Mutating a nanobody against a Spirochaetaceae DRTGG domain

Target, a DRTGG domain-containing protein from a Spirochaetaceae bacterium: MTVEEIVKIVNGSIVTSTDISHNHAVSYGFASDLMSDVLTVTADQVLLITGLSNAQTVRTAMMSDIHVVLFGRNKKVTAEMRSLAEQNEIVLLSTAYSVFRAAGELYRAGLKPIF

Starting nanobody (VHH): QVQLVESGGGLVQAGDSLRLSCAASGRTFDILLAAWFRQAPGKEREFVAAIGRNGTNTYYADSVRGRFTISKDNAKNTVNLRMNSLKSEDTAIYYCAAKAKLYDSSGNPIGLAFYWGQGTQVTVSS

This is the structural model for those sequences.
Amino acid sequence: MTVEEIVKIVNGSIVTSTDISHNHAVSYGFASDLMSDVLTVTADQVLLITGLSNAQTVRTAMMSDIHVVLFGRNKKVTAEMRSLAEQNEIVLLSTAYSVFRAAGELYRAGLKPIF
Amino acid sequence: QVQLVESGGGLVQAGDSLRLSCAASGRTFDILLAAWFRQAPGKEREFVAAIGRNGTNTYYADSVRGRFTISKDNAKNTVNLRMNSLKSEDTAIYYCAAKAKLYDSSGNPIGLAFYWGQGTQVTVSS
């Protein structure tokens, strides 16, 4: 599933530079607000779906080798978050959908669960 | 496979310091992430600290931030947890954990796995 497909499915937007969005596709989804659980994820090509829009979330994605993050509920993505993500080849996405709705629509569209 | 072995646990007084070490061994792997978790009696295992591959990207649980420091020694292939200003609430079994990229004998990547150590007891008396 490409970044463009994700954005279409969740009626979302790319909030980082589009230059890096073409390099990343995902096969798995993981929805969590508990960053210590995110650290334990072992699959490649993971989309993180979360309501926690902060720099720590971006750092957790970096540590977990996660390159695509979707924020629910139109949570604000700060300039710090965008800069950190772009420096580390991480695509940040935003949607008005709740985490549950975003995860559900993506699951129905073929995104695989990890657990 | 990858084996993680913790050391440095023990019985200490409140306010003391301890240093835990975690050694990784095994076949053809690359550690992407190392972490410490702990489990107090009657509680679920909880996150303590994590450190990324390069040793500079760290993350701490709020309960230990400012008191505990995670670090890597790449020469020794160890991950350390320095625990200062210990409290009775820090009494737990401490587990080392790591996410590793695995390779076959030809050097081809074959996947990711998450490993746990056997744990080391830390007891802080008041």

The site comprised the target's helical residues Met35, Ser36, Leu39, Thr40, Gln56, Arg59 and Met62 to Ser64, plus loop residues Val41 to Asp44 and Asp65. Numbering is sequential along each chain, with no antibody scheme. All structures and binding changes here were computed, and none was measured.

At the start, the nanobody's Leu33 (CDR1), Phe47 (framework), Asn57 and Tyr59 (CDR2) covered the helices around target Leu39 and Met63. In CDR3, Lys99 hydrogen-bonded to the backbone of target Leu39 and Val41, while Leu112 and Phe114 rested on target Thr42 and Thr40, respectively. Each mutant was built on, and compared with, the current lead, initially this starting design.

The first mutant, p.Leu33Arg, gave a large predicted loss. Leucine had sat against target Leu39 and Met63, and with arginine the nanobody could not be placed reliably. A long, charged side chain probably suited that greasy surface poorly.

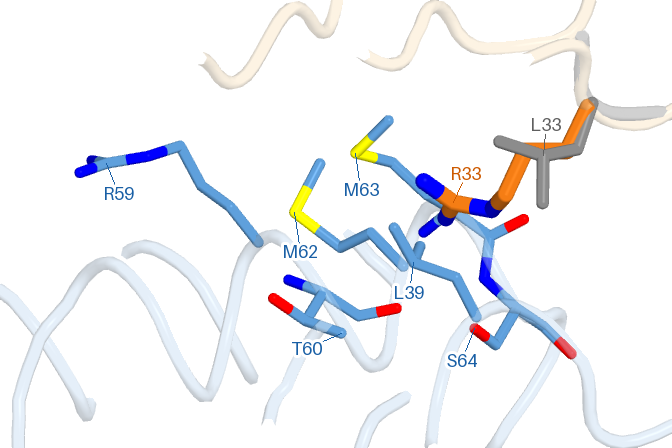
p.Leu33Arg overlaid on the earlier pose near target Leu39 and Met63, with the old side chain gray, the new one orange and target residues blue. Only one of the repeated predictions is pictured each time, with dashes for its possible hydrogen bonds; the description keeps to bonds found in a majority of the models.

p.Ala50Leu/p.Tyr59His/p.Ala113Asn/p.Phe114Lys ranked far worse and yielded no dependable complex. Both alanines had only grazed the target, whereas Tyr59 had covered target Met35, Gln56 and Met63, and Phe114 had lain on Thr40. Trading those aromatics for more polar residues may have hurt, but no single mutation could be blamed.

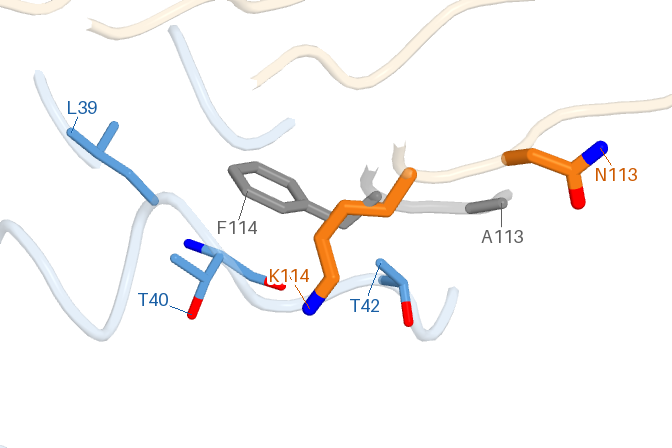
p.Phe114Lys and p.Ala113Asn overlaid on the earlier pose, with target Leu39, Thr40 and Thr42.

With p.Ala113Met, predicted binding was essentially unchanged, and the starting design remained the current lead. Methionine brushed target Thr42 as lightly as alanine had, so the extra length apparently found nothing to grip.

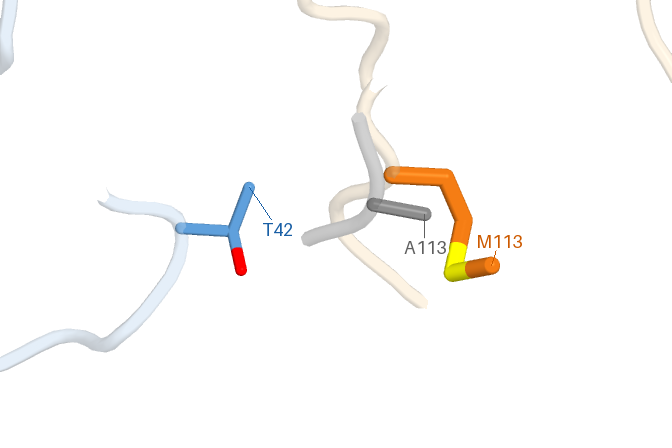
p.Ala113Met beside target Thr42.

p.Leu33Ile/p.Asn57Lys was far inferior by the score. Both original residues had touched target Met63, with Leu33 also on Leu39, and the mutant had no trustworthy pose. Isoleucine's branching near the backbone might have fitted badly, or lysine might have been repelled by target Arg59; the two were not separated.

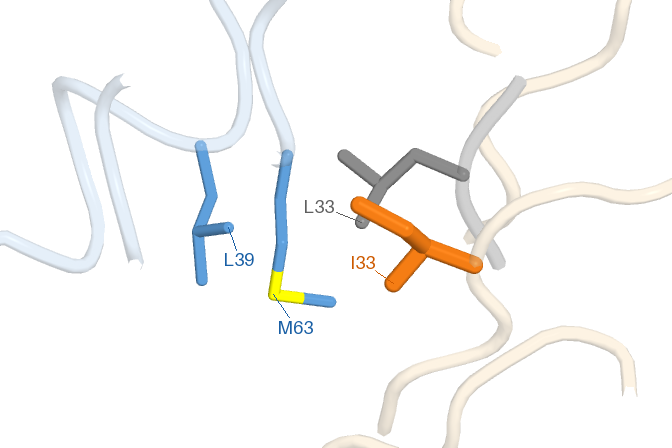
p.Leu33Ile with target Leu39 and Met63.

p.Asn54Ser/p.Thr56Ser/p.Leu112Lys/p.Phe114Leu ranked about level and was not kept. The CDR2 positions made no lasting contact before or after, and Leu114 took over the packing on target Thr40. Lys112 stayed on target Thr42 and added salt bridges to Asp44 and Asp65, while the nanobody's Lys99 gained a hydrogen bond to target Ser64. Exposed charge pairs often barely repay the water they displace, which could explain the flat result.

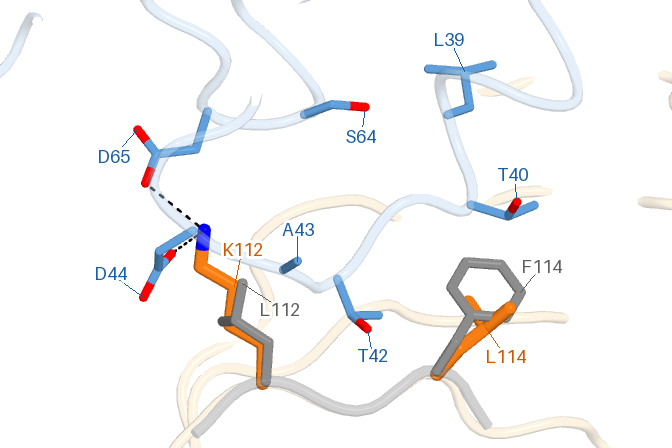
p.Leu112Lys and p.Phe114Leu with target Thr40, Thr42, Asp44 and Asp65.

p.Leu112Tyr produced a predicted gain and became the current lead. Leucine had rested only on target Thr42. Tyrosine extended across Ala43 and Asp65, hydrogen-bonded to Asp65 and made a backbone-to-backbone hydrogen bond with Thr42. The nanobody's Leu32 also settled against target Met63, Ser64 and Asp65. A broad ring with a polar tip seemed well suited to these partly polar loops.

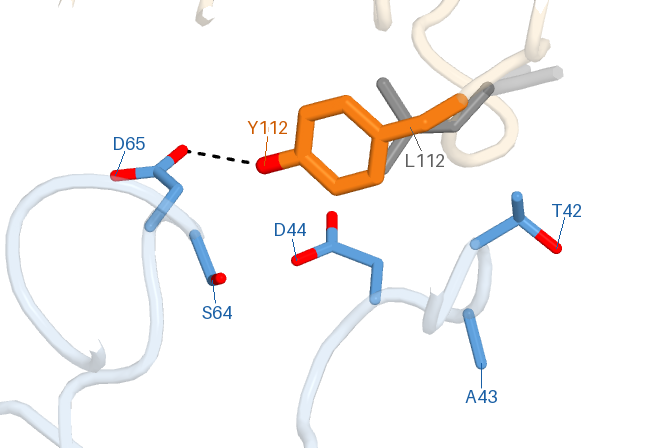
p.Leu112Tyr with target Thr42, Ala43 and Asp65.

p.Leu32Ile/p.Lys101Arg ranked better and was carried forward. Ile32 kept contact with target Ser64 and Asp65 but let go of Met63. Where Lys101 had hardly reached target Asp65, arginine formed salt bridges with both Asp44 and Asp65. Its wide guanidinium group is good at spanning carboxylates and was the likelier contributor, although neither mutation was tested alone.

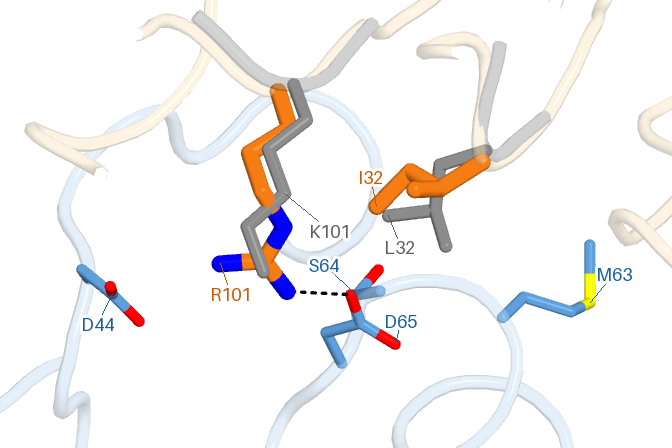
p.Leu32Ile and p.Lys101Arg with target Asp44, Ser64 and Asp65.

p.Tyr112Lys was computed to be unfavorable, so tyrosine stayed. Lysine retained target Thr42 and paired with Asp44 and Asp65, but gave up tyrosine's hydrogen bonds and broader packing. Elsewhere, the nanobody's Leu33 and Lys99 picked up target Leu39 and Thr42, respectively, while Ile32 lost Ser64. As before, salt bridges from position 112 seemed to offer little, and here they replaced a better-fitting ring.

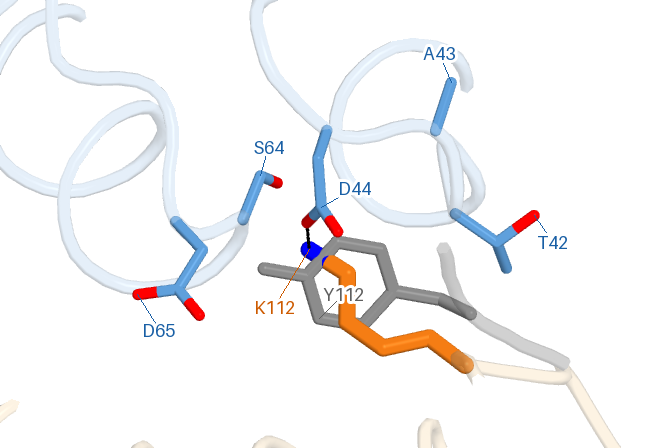
p.Tyr112Lys with target Thr42, Asp44 and Asp65.

A large predicted loss followed p.Ile32Phe/p.Gly111His. Phe32 added target Met63 to its Ser64 and Asp65 contacts, and His111, like glycine, only skimmed Thr42 and Asp44. The nanobody's Leu33 gained target Leu39, while Tyr112 lost Ala43. These small shifts did not explain so large a drop.

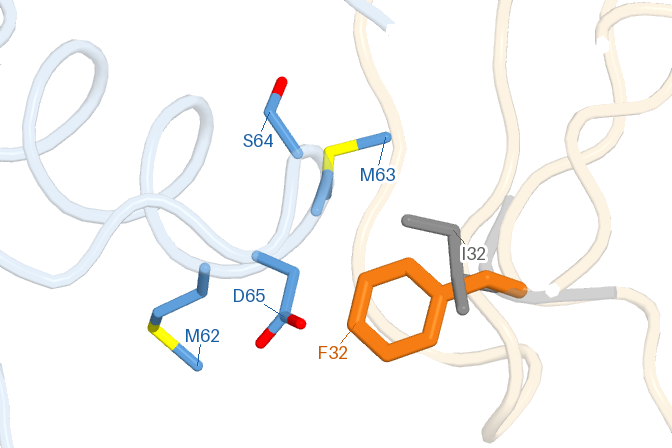
p.Ile32Phe with target Met63, Ser64 and Asp65.

p.Gly52Ser/p.Pro109His/p.Tyr112Gln/p.Phe114Arg ranked far worse, and its binding mode was uncertain. Gly52 and Pro109 had been marginal contacts, near target Met63 and Asp44. Removing the rings that had covered target Thr40 and the Thr42 loop was a plausible cause, though replacing glycine and proline could also have reshaped the nanobody's loops.

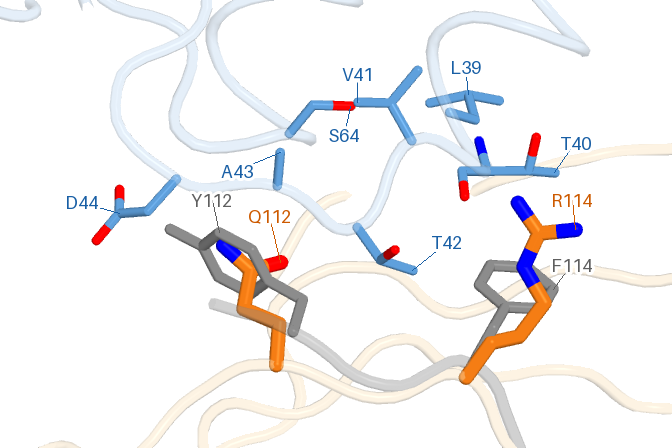
p.Tyr112Gln and p.Phe114Arg overlaid on the earlier pose, with target Thr40, Thr42, Ala43 and Asp44.

The single mutation p.Tyr112Glu was computed to be strongly unfavorable, leaving no credible pose. It removed the ring and put a negative charge where tyrosine had touched target Asp44 and Asp65. Repulsion would explain why glutamate fared worse here than lysine had.

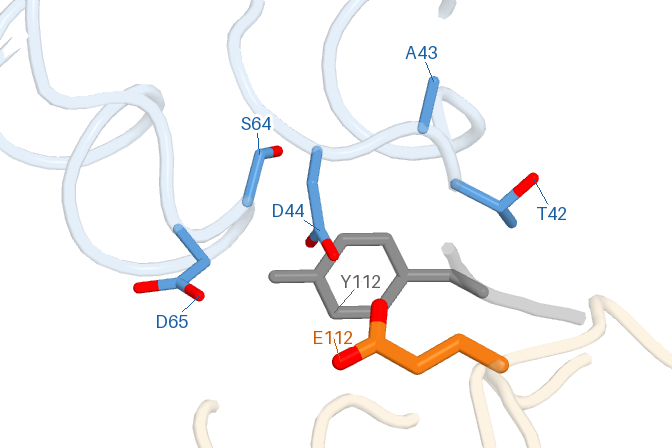
p.Tyr112Glu with target Thr42, Asp44 and Asp65.

p.Ile51Val/p.Asn57Leu/p.Thr58Ser/p.Phe114Met was superior by the score and took over as the current lead. Asn57 had reached only target Met63, whereas leucine also lay against Arg59 and Met62. Position 51 still grazed target Met63, position 58 lost its faint touch on Gln56, and Met114 kept Thr40. The nanobody's Leu33 also gained target Leu39. Better nonpolar coverage from Leu57 was an attractive explanation, but it was not isolated.

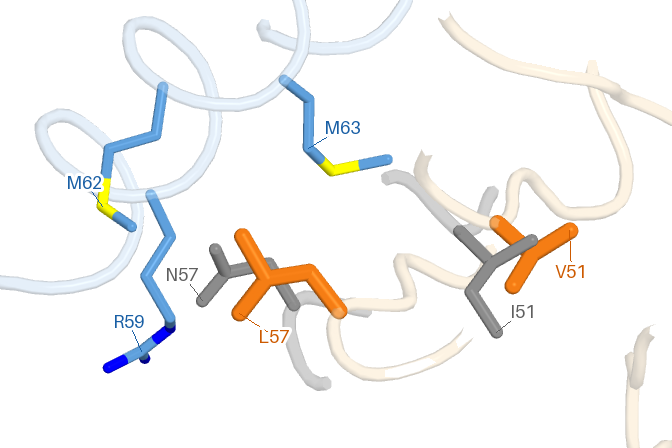
p.Asn57Leu and p.Ile51Val with target Arg59, Met62 and Met63.

p.Val51Leu/p.Leu57Tyr/p.Tyr112His/p.Met114Val was far inferior by the score and could not be positioned with confidence. Besides the peripheral Val51, it altered the residues lying on the target's Arg59 to Met63 stretch, Thr42 loop and Thr40. Tyrosine may have been too bulky at 57, or histidine and valine too short at 112 and 114.

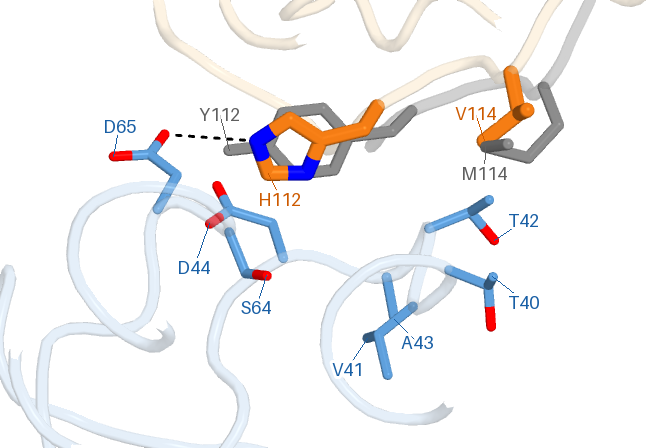
p.Tyr112His and p.Met114Val with target Thr40, Thr42 and Asp65.

p.Leu33Asn/p.Tyr59Phe/p.Arg101Tyr/p.Tyr112Val brought a large predicted loss. Asn33 exchanged packing on target Leu39 and Met63 for a hydrogen bond to the Met63 backbone. Phe59 kept target Met35 and Gln56, trading Ser36 for Leu39 and Met63. Tyr101 hydrogen-bonded to target Asp65 in place of arginine's salt bridge to Asp44. Val112 touched target Thr42, Ala43 and Asp44 without tyrosine's hydrogen bonds, and Met114 gained Thr42. The new contacts apparently could not make up for the lost packing and charge pairing.

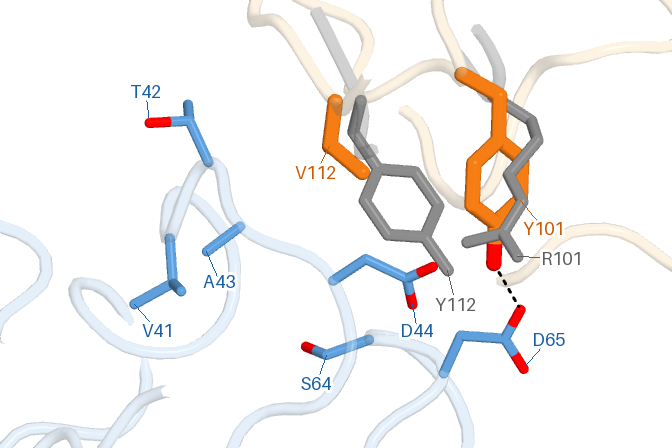
p.Tyr112Val and p.Arg101Tyr with target Thr42, Asp44 and Asp65.

p.Leu33Gly/p.Val51Ile/p.Leu57Val/p.Gly111His ranked far worse, with no reliable complex. Positions 51 and 111 had been at the fringe of the interface, but the two leucines had covered target Leu39, Arg59, Met62 and Met63. Shrinking both probably left that surface poorly filled, although His111 had also appeared in an earlier large predicted loss.

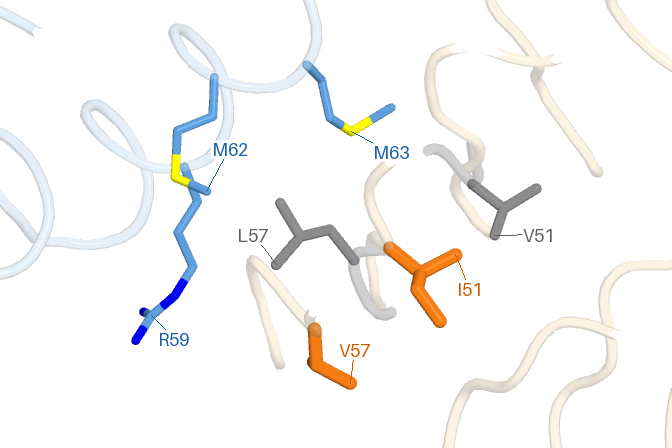
p.Leu57Val and p.Val51Ile with target Arg59, Met62 and Met63.

p.Thr28Gly/p.Ala34Thr/p.Lys99Ala/p.Gly111Arg was computed to be favorable and became the current lead. Positions 28 and 34 had no stable target contact either way, and Arg111 lost glycine's slight contact. Ala99 merely grazed target Thr42, giving up lysine's hydrogen bonds to the Leu39 and Val41 backbone. Tyr112 lost its hydrogen bonds too, and Leu33 left target Met63. In return, Tyr59 packed against target Leu39, Tyr112 against Asp44 and Met114 against Thr42. Removing a partly buried lysine may have let the surfaces resettle, but the contacts gave no clear explanation.

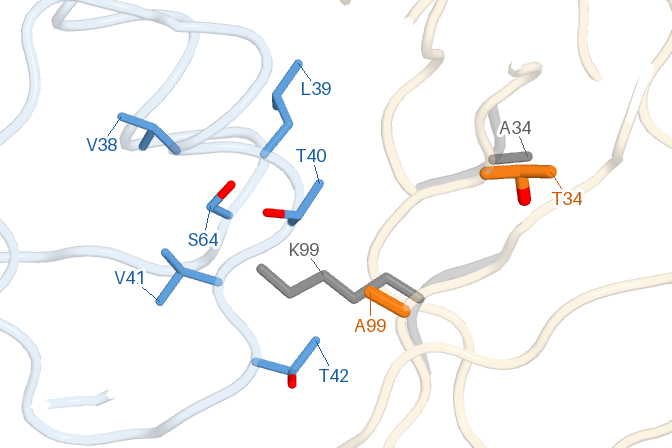
p.Lys99Ala and p.Ala34Thr with target Leu39, Val41 and Thr42.

p.Asn54Ser/p.Leu57Asn/p.Ser58Thr/p.Tyr112Lys showed a large predicted loss. Position 54 stayed clear of the target and position 58 remained marginal. Asn57 held only target Met63, losing Arg59 and Met62. Lys112 kept target Thr42, formed a salt bridge with Asp44 and hydrogen-bonded to the Ser64 backbone, but no longer covered Ala43. The nanobody's Tyr59 also lost target Leu39, and Arg101 lost its bridge to Asp65. This agreed with the earlier preference for tyrosine at 112 and suggested that leucine at 57 mattered too.

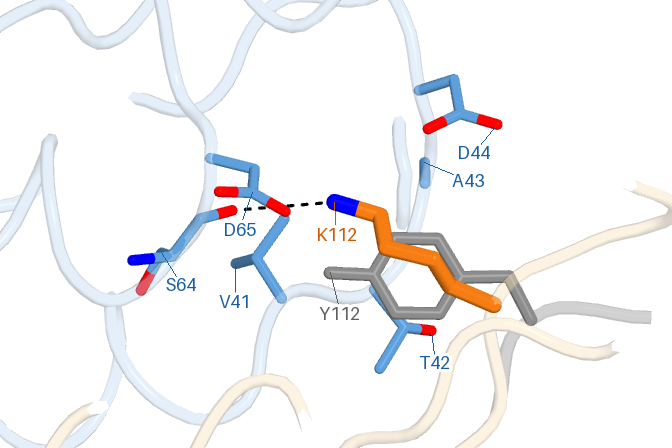
p.Tyr112Lys with target Thr42, Asp44 and Ser64.

The best design was therefore the lead that acquired p.Thr28Gly/p.Ala34Thr/p.Lys99Ala/p.Gly111Arg, on top of p.Leu112Tyr, p.Leu32Ile/p.Lys101Arg and p.Ile51Val/p.Asn57Leu/p.Thr58Ser/p.Phe114Met. It ranked far better than the start, and its interface was predicted with confidence.

Final nanobody: QVQLVESGGGLVQAGDSLRLSCAASGRGFDIILTAWFRQAPGKEREFVAAVGRNGTLSYYADSVRGRFTISKDNAKNTVNLRMNSLKSEDTAIYYCAAAARLYDSSGNPIRYAMYWGQGTQVTVSS

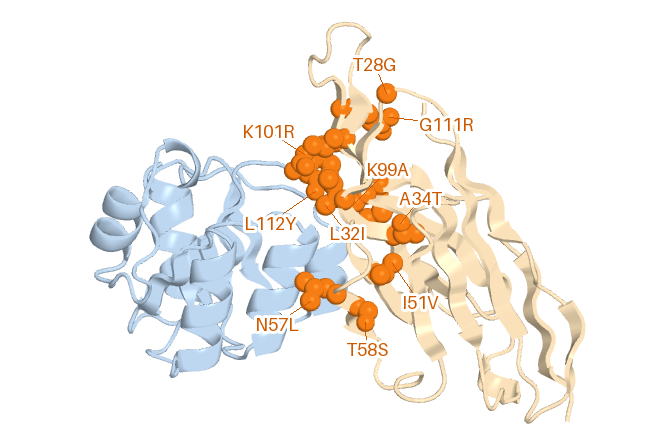
The final complex, with the target pale blue, the nanobody pale orange and side chains that differ from the start as orange spheres.

Overall, the predictions favored nonpolar coverage of the target's helices. The nanobody's Leu33, Phe47 and Tyr59 converged on target Leu39, with Tyr59 also on Met35 and Gln56, while Leu57 covered Arg59, Met62 and Met63, and Ile32 rested on Ser64. Along the target's loops, they favored tyrosine at 112 over Thr42 to Asp44, the only gain traced to a single mutation, and a sizeable hydrophobic residue at 114 on Thr40. Target Asp44 and Asp65 were met by the nanobody's Arg101, with the unmutated Arg53 also pairing with Asp65.

The predictions argued against arginine at 33 and against lysine or, especially, glutamate in place of Tyr112. Every mutant that replaced Leu33 ranked far worse, as did those that replaced Leu57, though nearly all carried other mutations. Extra salt bridges or hydrogen bonds did not reliably improve the ranking, so the favored binder kept its packing intact and met the acidic pair with arginines alongside it.